# Shaping a nanobody against an iron-dependent repressor

The target is the N-terminal DNA-binding domain of an iron-dependent repressor from Oscillospiraceae, and the binder is a nanobody. All structures and binding effects here are computed, and only experiments could confirm them.

Target sequence: MKQRRVTHLRYLMTIYELGQVMPEVGAAAVARTLNVSCPSVTRMLGVLMGKGLVVRERYGKIYLTDSGFLLARGFQEKVCTLQRLIPAMDLCLTQEELLETACLLAAALPQHVLEKAGK

Starting nanobody: EVQLVESGGGLVQPGGSLRLSCAASDYTSGLYNVGWYRQAPGKGREFVAAIMDYGSTHYADSVKGRFTISRDNSKNTVYLQMNSLRAEDTAVYYCAAVSKDYPLETYWGQGTQVTVSS

A model of the two together, with the target as the first chain:
Amino acid sequence: MKQRRVTHLRYLMTIYELGQVMPEVGAAAVARTLNVSCPSVTRMLGVLMGKGLVVRERYGKIYLTDSGFLLARGFQEKVCTLQRLIPAMDLCLTQEELLETACLLAAALPQHVLEKAGK
Amino acid sequence: EVQLVESGGGLVQPGGSLRLSCAASDYTSGLYNVGWYRQAPGKGREFVAAIMDYGSTHYADSVKGRFTISRDNSKNTVYLQMNSLRAEDTAVYYCAAVSKDYPLETYWGQGTQVTVSS
């Protein structure tokens, strides 16, 4: 259950992050960023559209809805904060393990918890 | 406030090369996700290339194979290596980035001029 939610939030965050630095976000850019296949991205976009979190235009442009945007931005803020805080625990994580740990924890923590710690 | 500083622009002949750099003006700021854009006189701003914090790179079709975006985390700097330059690459080049030390919003630099002329 939480594993599926983390995966959905990671997709939303990736779409959001690409949109911060690119004018248009397509499935290929998402696939390259997440290191997954384009068919996998297409299937997940269908799920996210069904949840009202993304919209896909003809010819492949992806946009977040207002709800998708709020979830993505909130998740990104938590993940980035945790990526700064977790290394202080001296756990010797690889970059991939750090990201995975930060994402799992960000999905589990109440929304307000990191507001103080992010300072 | 975070300011991005582009450098490395200049005048170059067709077929030549330039390397642009993008760094935060605040020494303690790191760059997260970074993109390069360009704007020629009388035209709109055009996407060139982007590099994500985890290393993935993305290019406009017009520059694929000629431009390479890269990052040096030890210097908190992102580079755009531009090879085989053409007259149509003439533009002001802007870097856009998300700062690690400030709110996760996109910040823009003031631009660096690249001119490709005989």

Residues are numbered sequentially along each chain, without an antibody numbering scheme. Every swap is in the binder and is judged against the reference, the best design so far.

The starting nanobody gathers N33, Y37, F47, A50 and M52 around target V21, M22 and P23, where a helix runs into a loop. In its second binding loop, CDR2, residues S56, T57 and H58 hydrogen-bond to the target's R32–T33 stretch. Binder Y32 in CDR1 bonds to target E17, while CDR3 lies along the target helix carrying Q76, C80 and R84.

## Step 1

Problem: What do Y32→K and V34→Q in CDR1 do alongside K100→A in CDR3?

Solution: They bring a large predicted loss. Binder Y32 normally rests against target E17 and C80, V34 grazes target V21, and K100's backbone bonds to target R84. Lysine could in principle pair with E17, but cannot reproduce tyrosine's flat surface. The variant has no reliable placement, so the cause stays open.

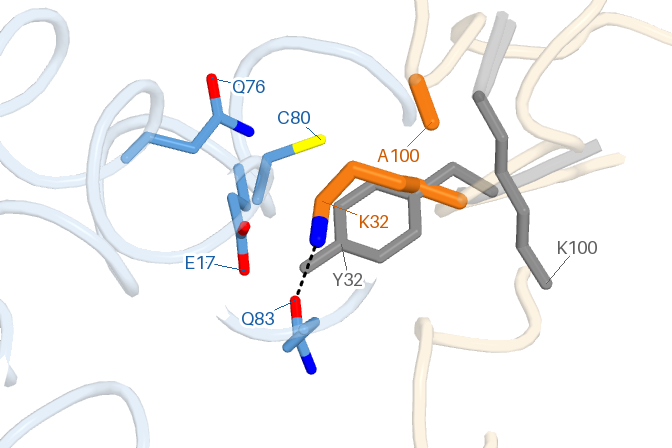
Y32→K and K100→A near target E17, C80 and Q83, with old side chains gray, new ones orange and target residues blue. Here and below, any dashes link polar atoms that lie close in one sampled model; a bond that most other predictions lack is treated as absent in the text.

## Step 2

Problem: How does the design respond to N33→R, Y54→D and H58→F?

Solution: The trio is predicted to be very harmful. In the reference, binder N33 touches target V21, and Y54 reaches target Q83 and L99. Binder H58 nestles among target L18, M22, A29 and R32 while hydrogen-bonding to T33. Phenylalanine cannot make that bond, one possible cost, though the new contacts are uncertain.

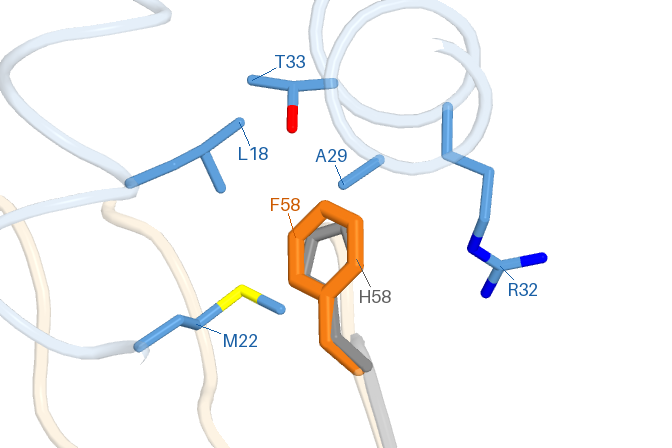
H58→F, overlaid on the earlier pose, among target L18, M22, A29, R32 and T33.

## Step 3

Problem: What follows from M52→Y, H58→V and V98→Y?

Solution: A large predicted loss follows, with no dependable structure. Binder M52 ordinarily fits against target E17, L18 and V21, and V98 against target Q20. Tyrosines may crowd these sites, while valine at 58 gives up histidine's reach and hydrogen bond.

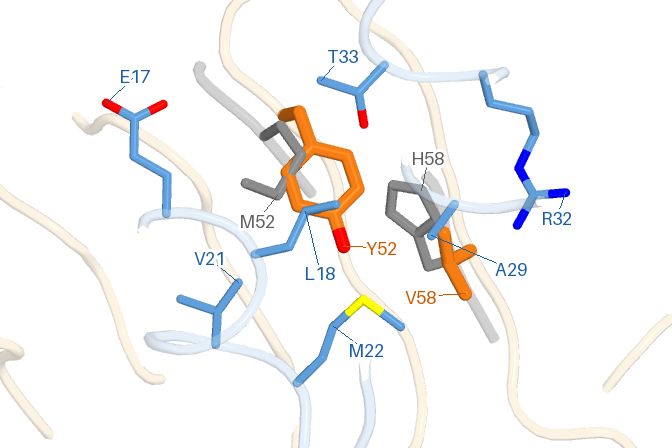
H58→V and M52→Y beside target E17, L18, V21, M22 and T33.

## Step 4

Problem: How do A50→V, S56→P and A96→P fare?

Solution: Together they are predicted to be harmful. Both binder alanines lie by target V21, and S56 bonds to target T33. Proline removes serine's hydroxyl and restricts the backbone, and valine needs more room than alanine. Either might matter, but the variant cannot be placed with confidence.

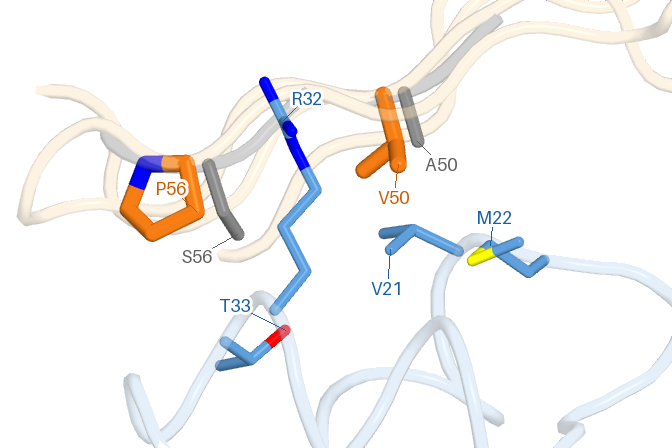
A50→V and S56→P near target V21, M22, R32 and T33.

## Step 5

Problem: What does L104→G in CDR3 do by itself?

Solution: It yields a large predicted gain and enters the reference. The leucine lies against target Q76, E77 and C80, whereas glycine only brushes Y16, Q20, R73 and Q76. Neighbouring binder P103 now settles onto target Q76 and E77. Removing the side chain, or freeing the backbone, plausibly lets the loop sit more comfortably along the helix.

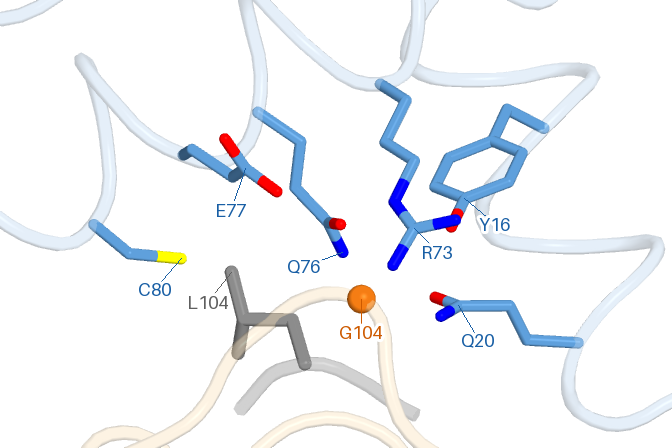
L104→G with target Y16, Q20, R73, Q76, E77 and C80.

## Step 6

Problem: Where do Y54→D, K100→R and D101→E take the design?

Solution: Predicted binding is essentially unchanged, and the reference stays. Binder position 54 leaves target L99, positions 100 and 101 let go of target R84, and S56 loses its bond to target T33. Binder T57 gains a hydrogen bond to target R32, which may partly compensate.

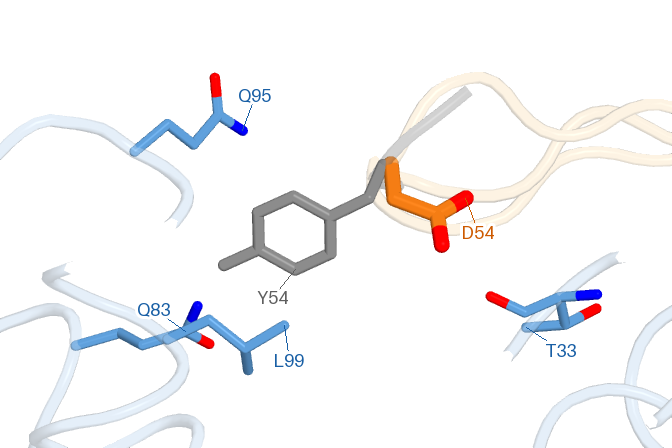
Y54→D near target T33, Q83, Q95 and L99.

## Step 7

Problem: What is the effect of D101→S in CDR3?

Solution: The swap is predicted to be harmless, but offers no advantage and is not kept. Aspartate only skims target R84, and serine makes no lasting contact. In this pose, the negative charge appears to contribute little.

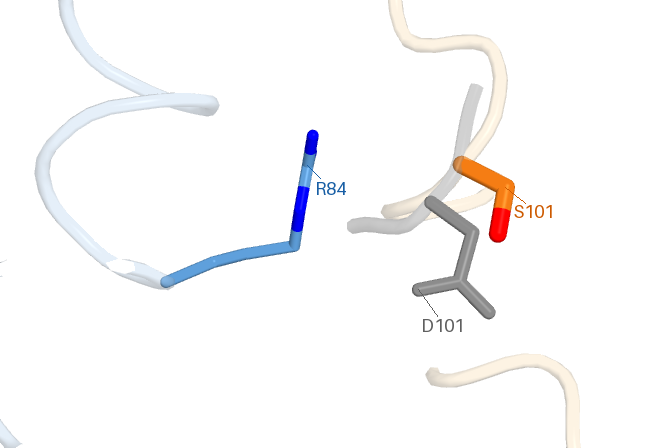
D101→S beside target R84.

## Step 8

Problem: What happens with Y54→F, T57→I and P103→D?

Solution: The result is a predicted loss. Binder F54 still meets target L99 and also lies against Q83 and Q95. However, I57 loses the backbone bond to target R32, and D103 abandons proline's contacts with target Q76, E77 and C80. New hydrogen bonds from binder H58 and Y102 apparently fail to make up the difference.

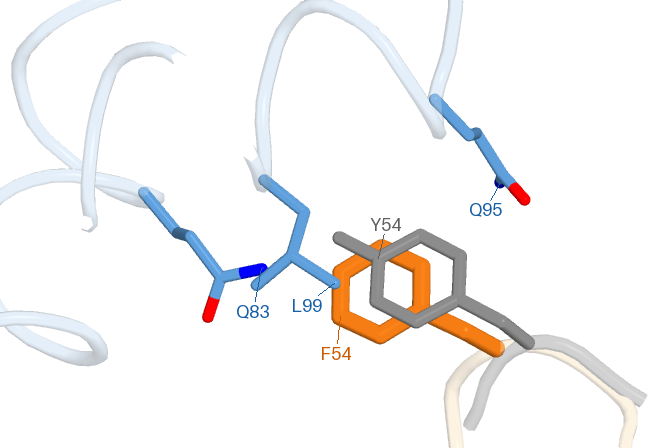
Y54→F among target Q83, Q95 and L99.

## Step 9

Problem: How does Y54→D behave alone?

Solution: It is predicted to be harmful. Tyrosine's ring covers target L99, which the short, charged aspartate hardly reaches, and binder S56 again loses its bond to target T33. This greasy patch seems to suit a ring better. The neutral result in step 6 suggests that the accompanying swaps there offset the cost.

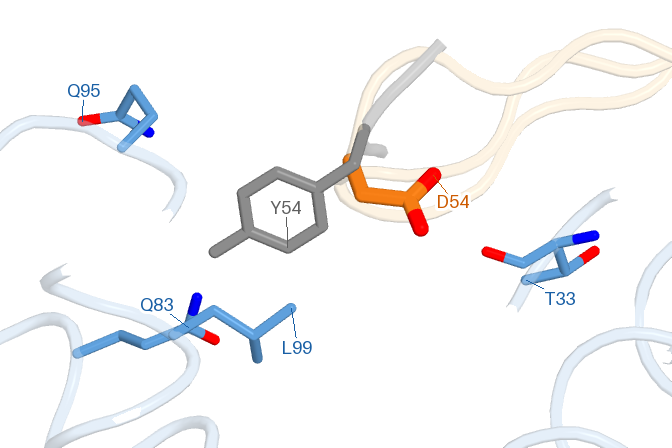
Y54→D with target T33, Q83, Q95 and L99.

## Step 10

Problem: What comes of Y32→K, V34→Y and A50→W?

Solution: The predicted loss is large, and the binding geometry is unresolved. As in step 1, the binder gives up the tyrosine facing target E17 and C80. Two small binder residues near target V21 also become bulky aromatics, so crowding is another possible cause.

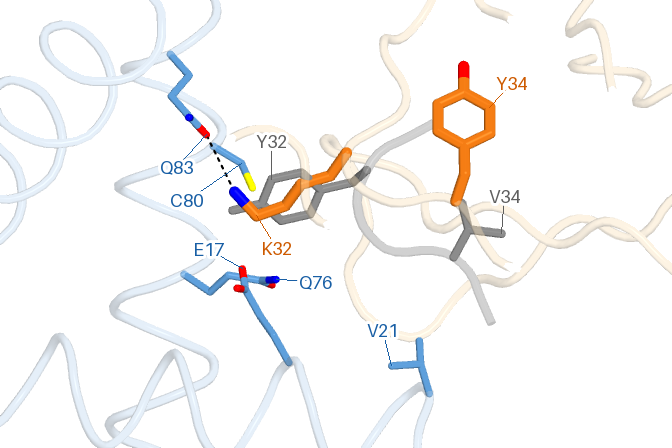
Y32→K and V34→Y near target E17, V21 and C80.

## Step 11

Problem: What does reversing a charge with K100→D do?

Solution: This single swap is predicted to be very harmful. The backbone bond to target R84 disappears, and binder P103 lifts off target Q76 and E77. Aspartate has the same backbone groups as lysine, so the loop probably rearranges, perhaps because acidic target residues such as E17 and E77 repel it.

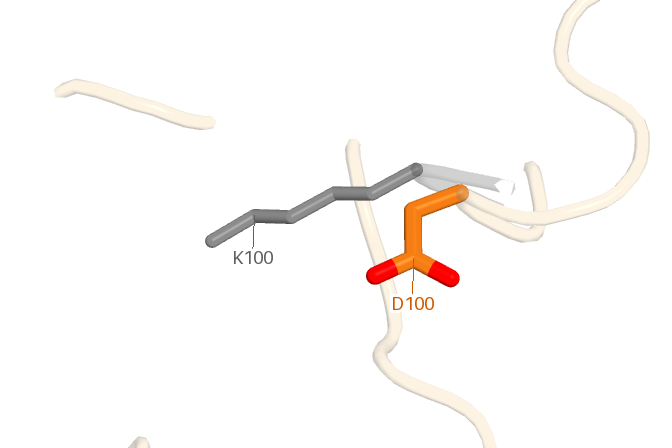
K100→D, with no target residue close enough to be drawn.

## Step 12

Problem: How do M52→L, K100→R and P103→G work together?

Solution: They are predicted to be harmless but no better, leaving the reference as it is. Binder L52 keeps target L18 and trades E17 and V21 for T33. Binder R100 and G103 touch the target only lightly, losing a backbone bond and proline's packing. The contacts do not explain why this costs so little.

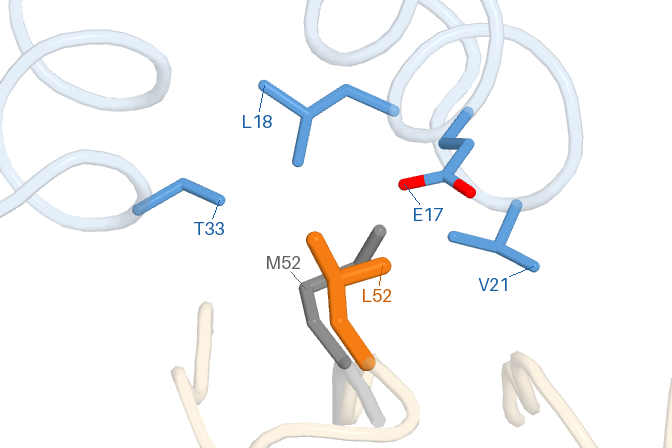
M52→L beside target E17, L18, V21 and T33.

## Step 13

Problem: What about A50→Y, Y54→W and S56→E, all in CDR2?

Solution: They produce a large predicted loss. The original residues meet target V21, L99 and T33 respectively, and every replacement is bigger. The loop may no longer fit, although there is no trustworthy pose to show it.

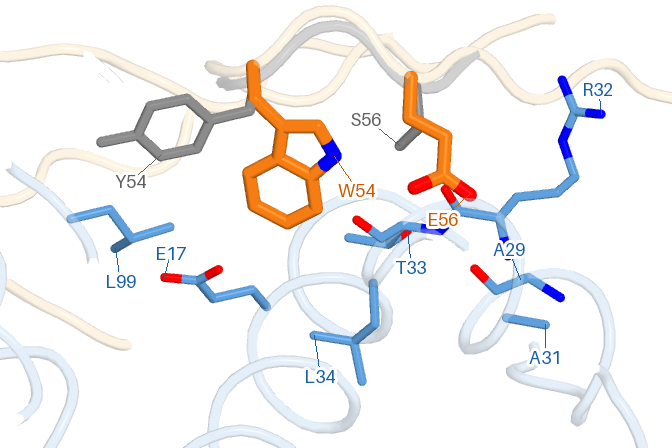
Y54→W and S56→E, overlaid on the earlier pose, near target E17, R32, T33 and L99.

## Step 14

Problem: What does N33→G do in CDR1?

Solution: It causes a predicted loss. The asparagine only grazes target E17 and V21, and glycine still brushes V21. The bigger changes are nearby: binder Y32 loses its bond to target E17 and its contact with C80, and binder Y37 stops pressing against target V21. Binder N33 may therefore help position its neighbours.

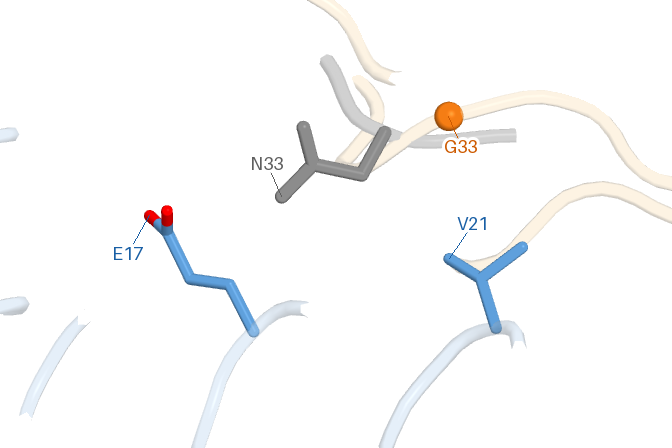
N33→G beside target E17 and V21.

## Step 15

Problem: What results from L31→F with K100→R and P103→G?

Solution: The combination is predicted to be helpful and becomes the reference. The pose shifts, and binder F31 lies against target Q83 and R84, where leucine had no stable contact. Binder R100 forms a salt bridge with target E17, bonds to Q83 and rests on C80. Meanwhile binder Y32 releases target E17 and C80, and G103 leaves the interface.

Arginine's long, positively charged side chain suits the site Y32 vacates. Step 12 shares two of these swaps without showing the salt bridge, which hints that F31 encourages it, but that variant also differs at position 52.

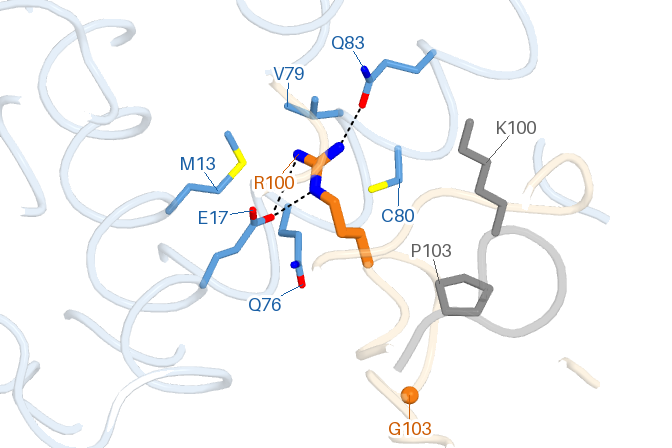
K100→R and P103→G, with the old binder overlaid on the new pose, near target E17, Q76, C80 and Q83.

## Step 16

Problem: How do S29→I, M52→L and D101→E affect the design?

Solution: They give a predicted gain, and all are kept. Binder E101 preserves the salt bridge to target R84 that D101 makes in the shifted pose, and its longer chain also reaches target C80. Binder L52 retains target L18 while releasing E17 and V21, and binder D53 gains a bond to target Q83. Binder I29, like the serine before it, makes no persistent contact. No single swap can take the credit.

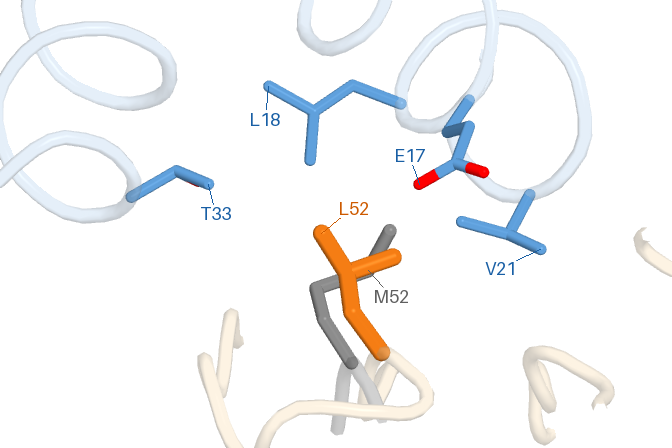
M52→L with target E17, L18, V21 and T33.

## What this target wants

The best design carries S29→I, L31→F, M52→L, K100→R, D101→E, P103→G and L104→G. It shows a large predicted gain over the start, with a confidently modelled interface.

Final sequence: EVQLVESGGGLVQPGGSLRLSCAASDYTIGFYNVGWYRQAPGKGREFVAAILDYGSTHYADSVKGRFTISRDNSKNTVYLQMNSLRAEDTAVYYCAAVSREYGGETYWGQGTQVTVSS

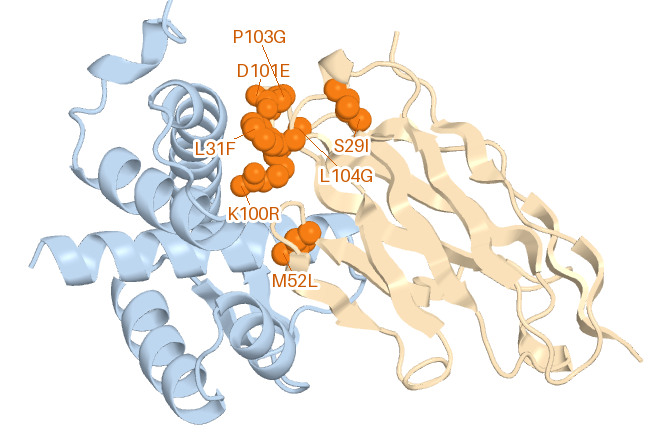
The final complex, with the target pale blue, the binder pale orange and side chains that differ from the start as orange spheres.

Around target L18 and V21–P23, the predictions favor a close, mostly hydrophobic fit: small A50, aliphatic L52 and aromatic F47, with binder Y37 bonding to the target backbone and V98 beside target Q20. Polar S56, T57 and H58 in the binder hold target R32 and T33, and the ring of binder Y54 covers target L99.

Along the target's C80–R84 stretch, the favored binder combines an aromatic at 31 with complementary charges: arginine at 100 for nearby target E17, and glutamate at 101 for target R84. Glycine at binder 104 is the clearest individual predicted gain.

The predictions argue against aspartate at binder 54 or 100 and glycine at 33. Enlarging binder A50, replacing H58 or putting lysine at 32 also looks risky, though that evidence comes only from combined swaps.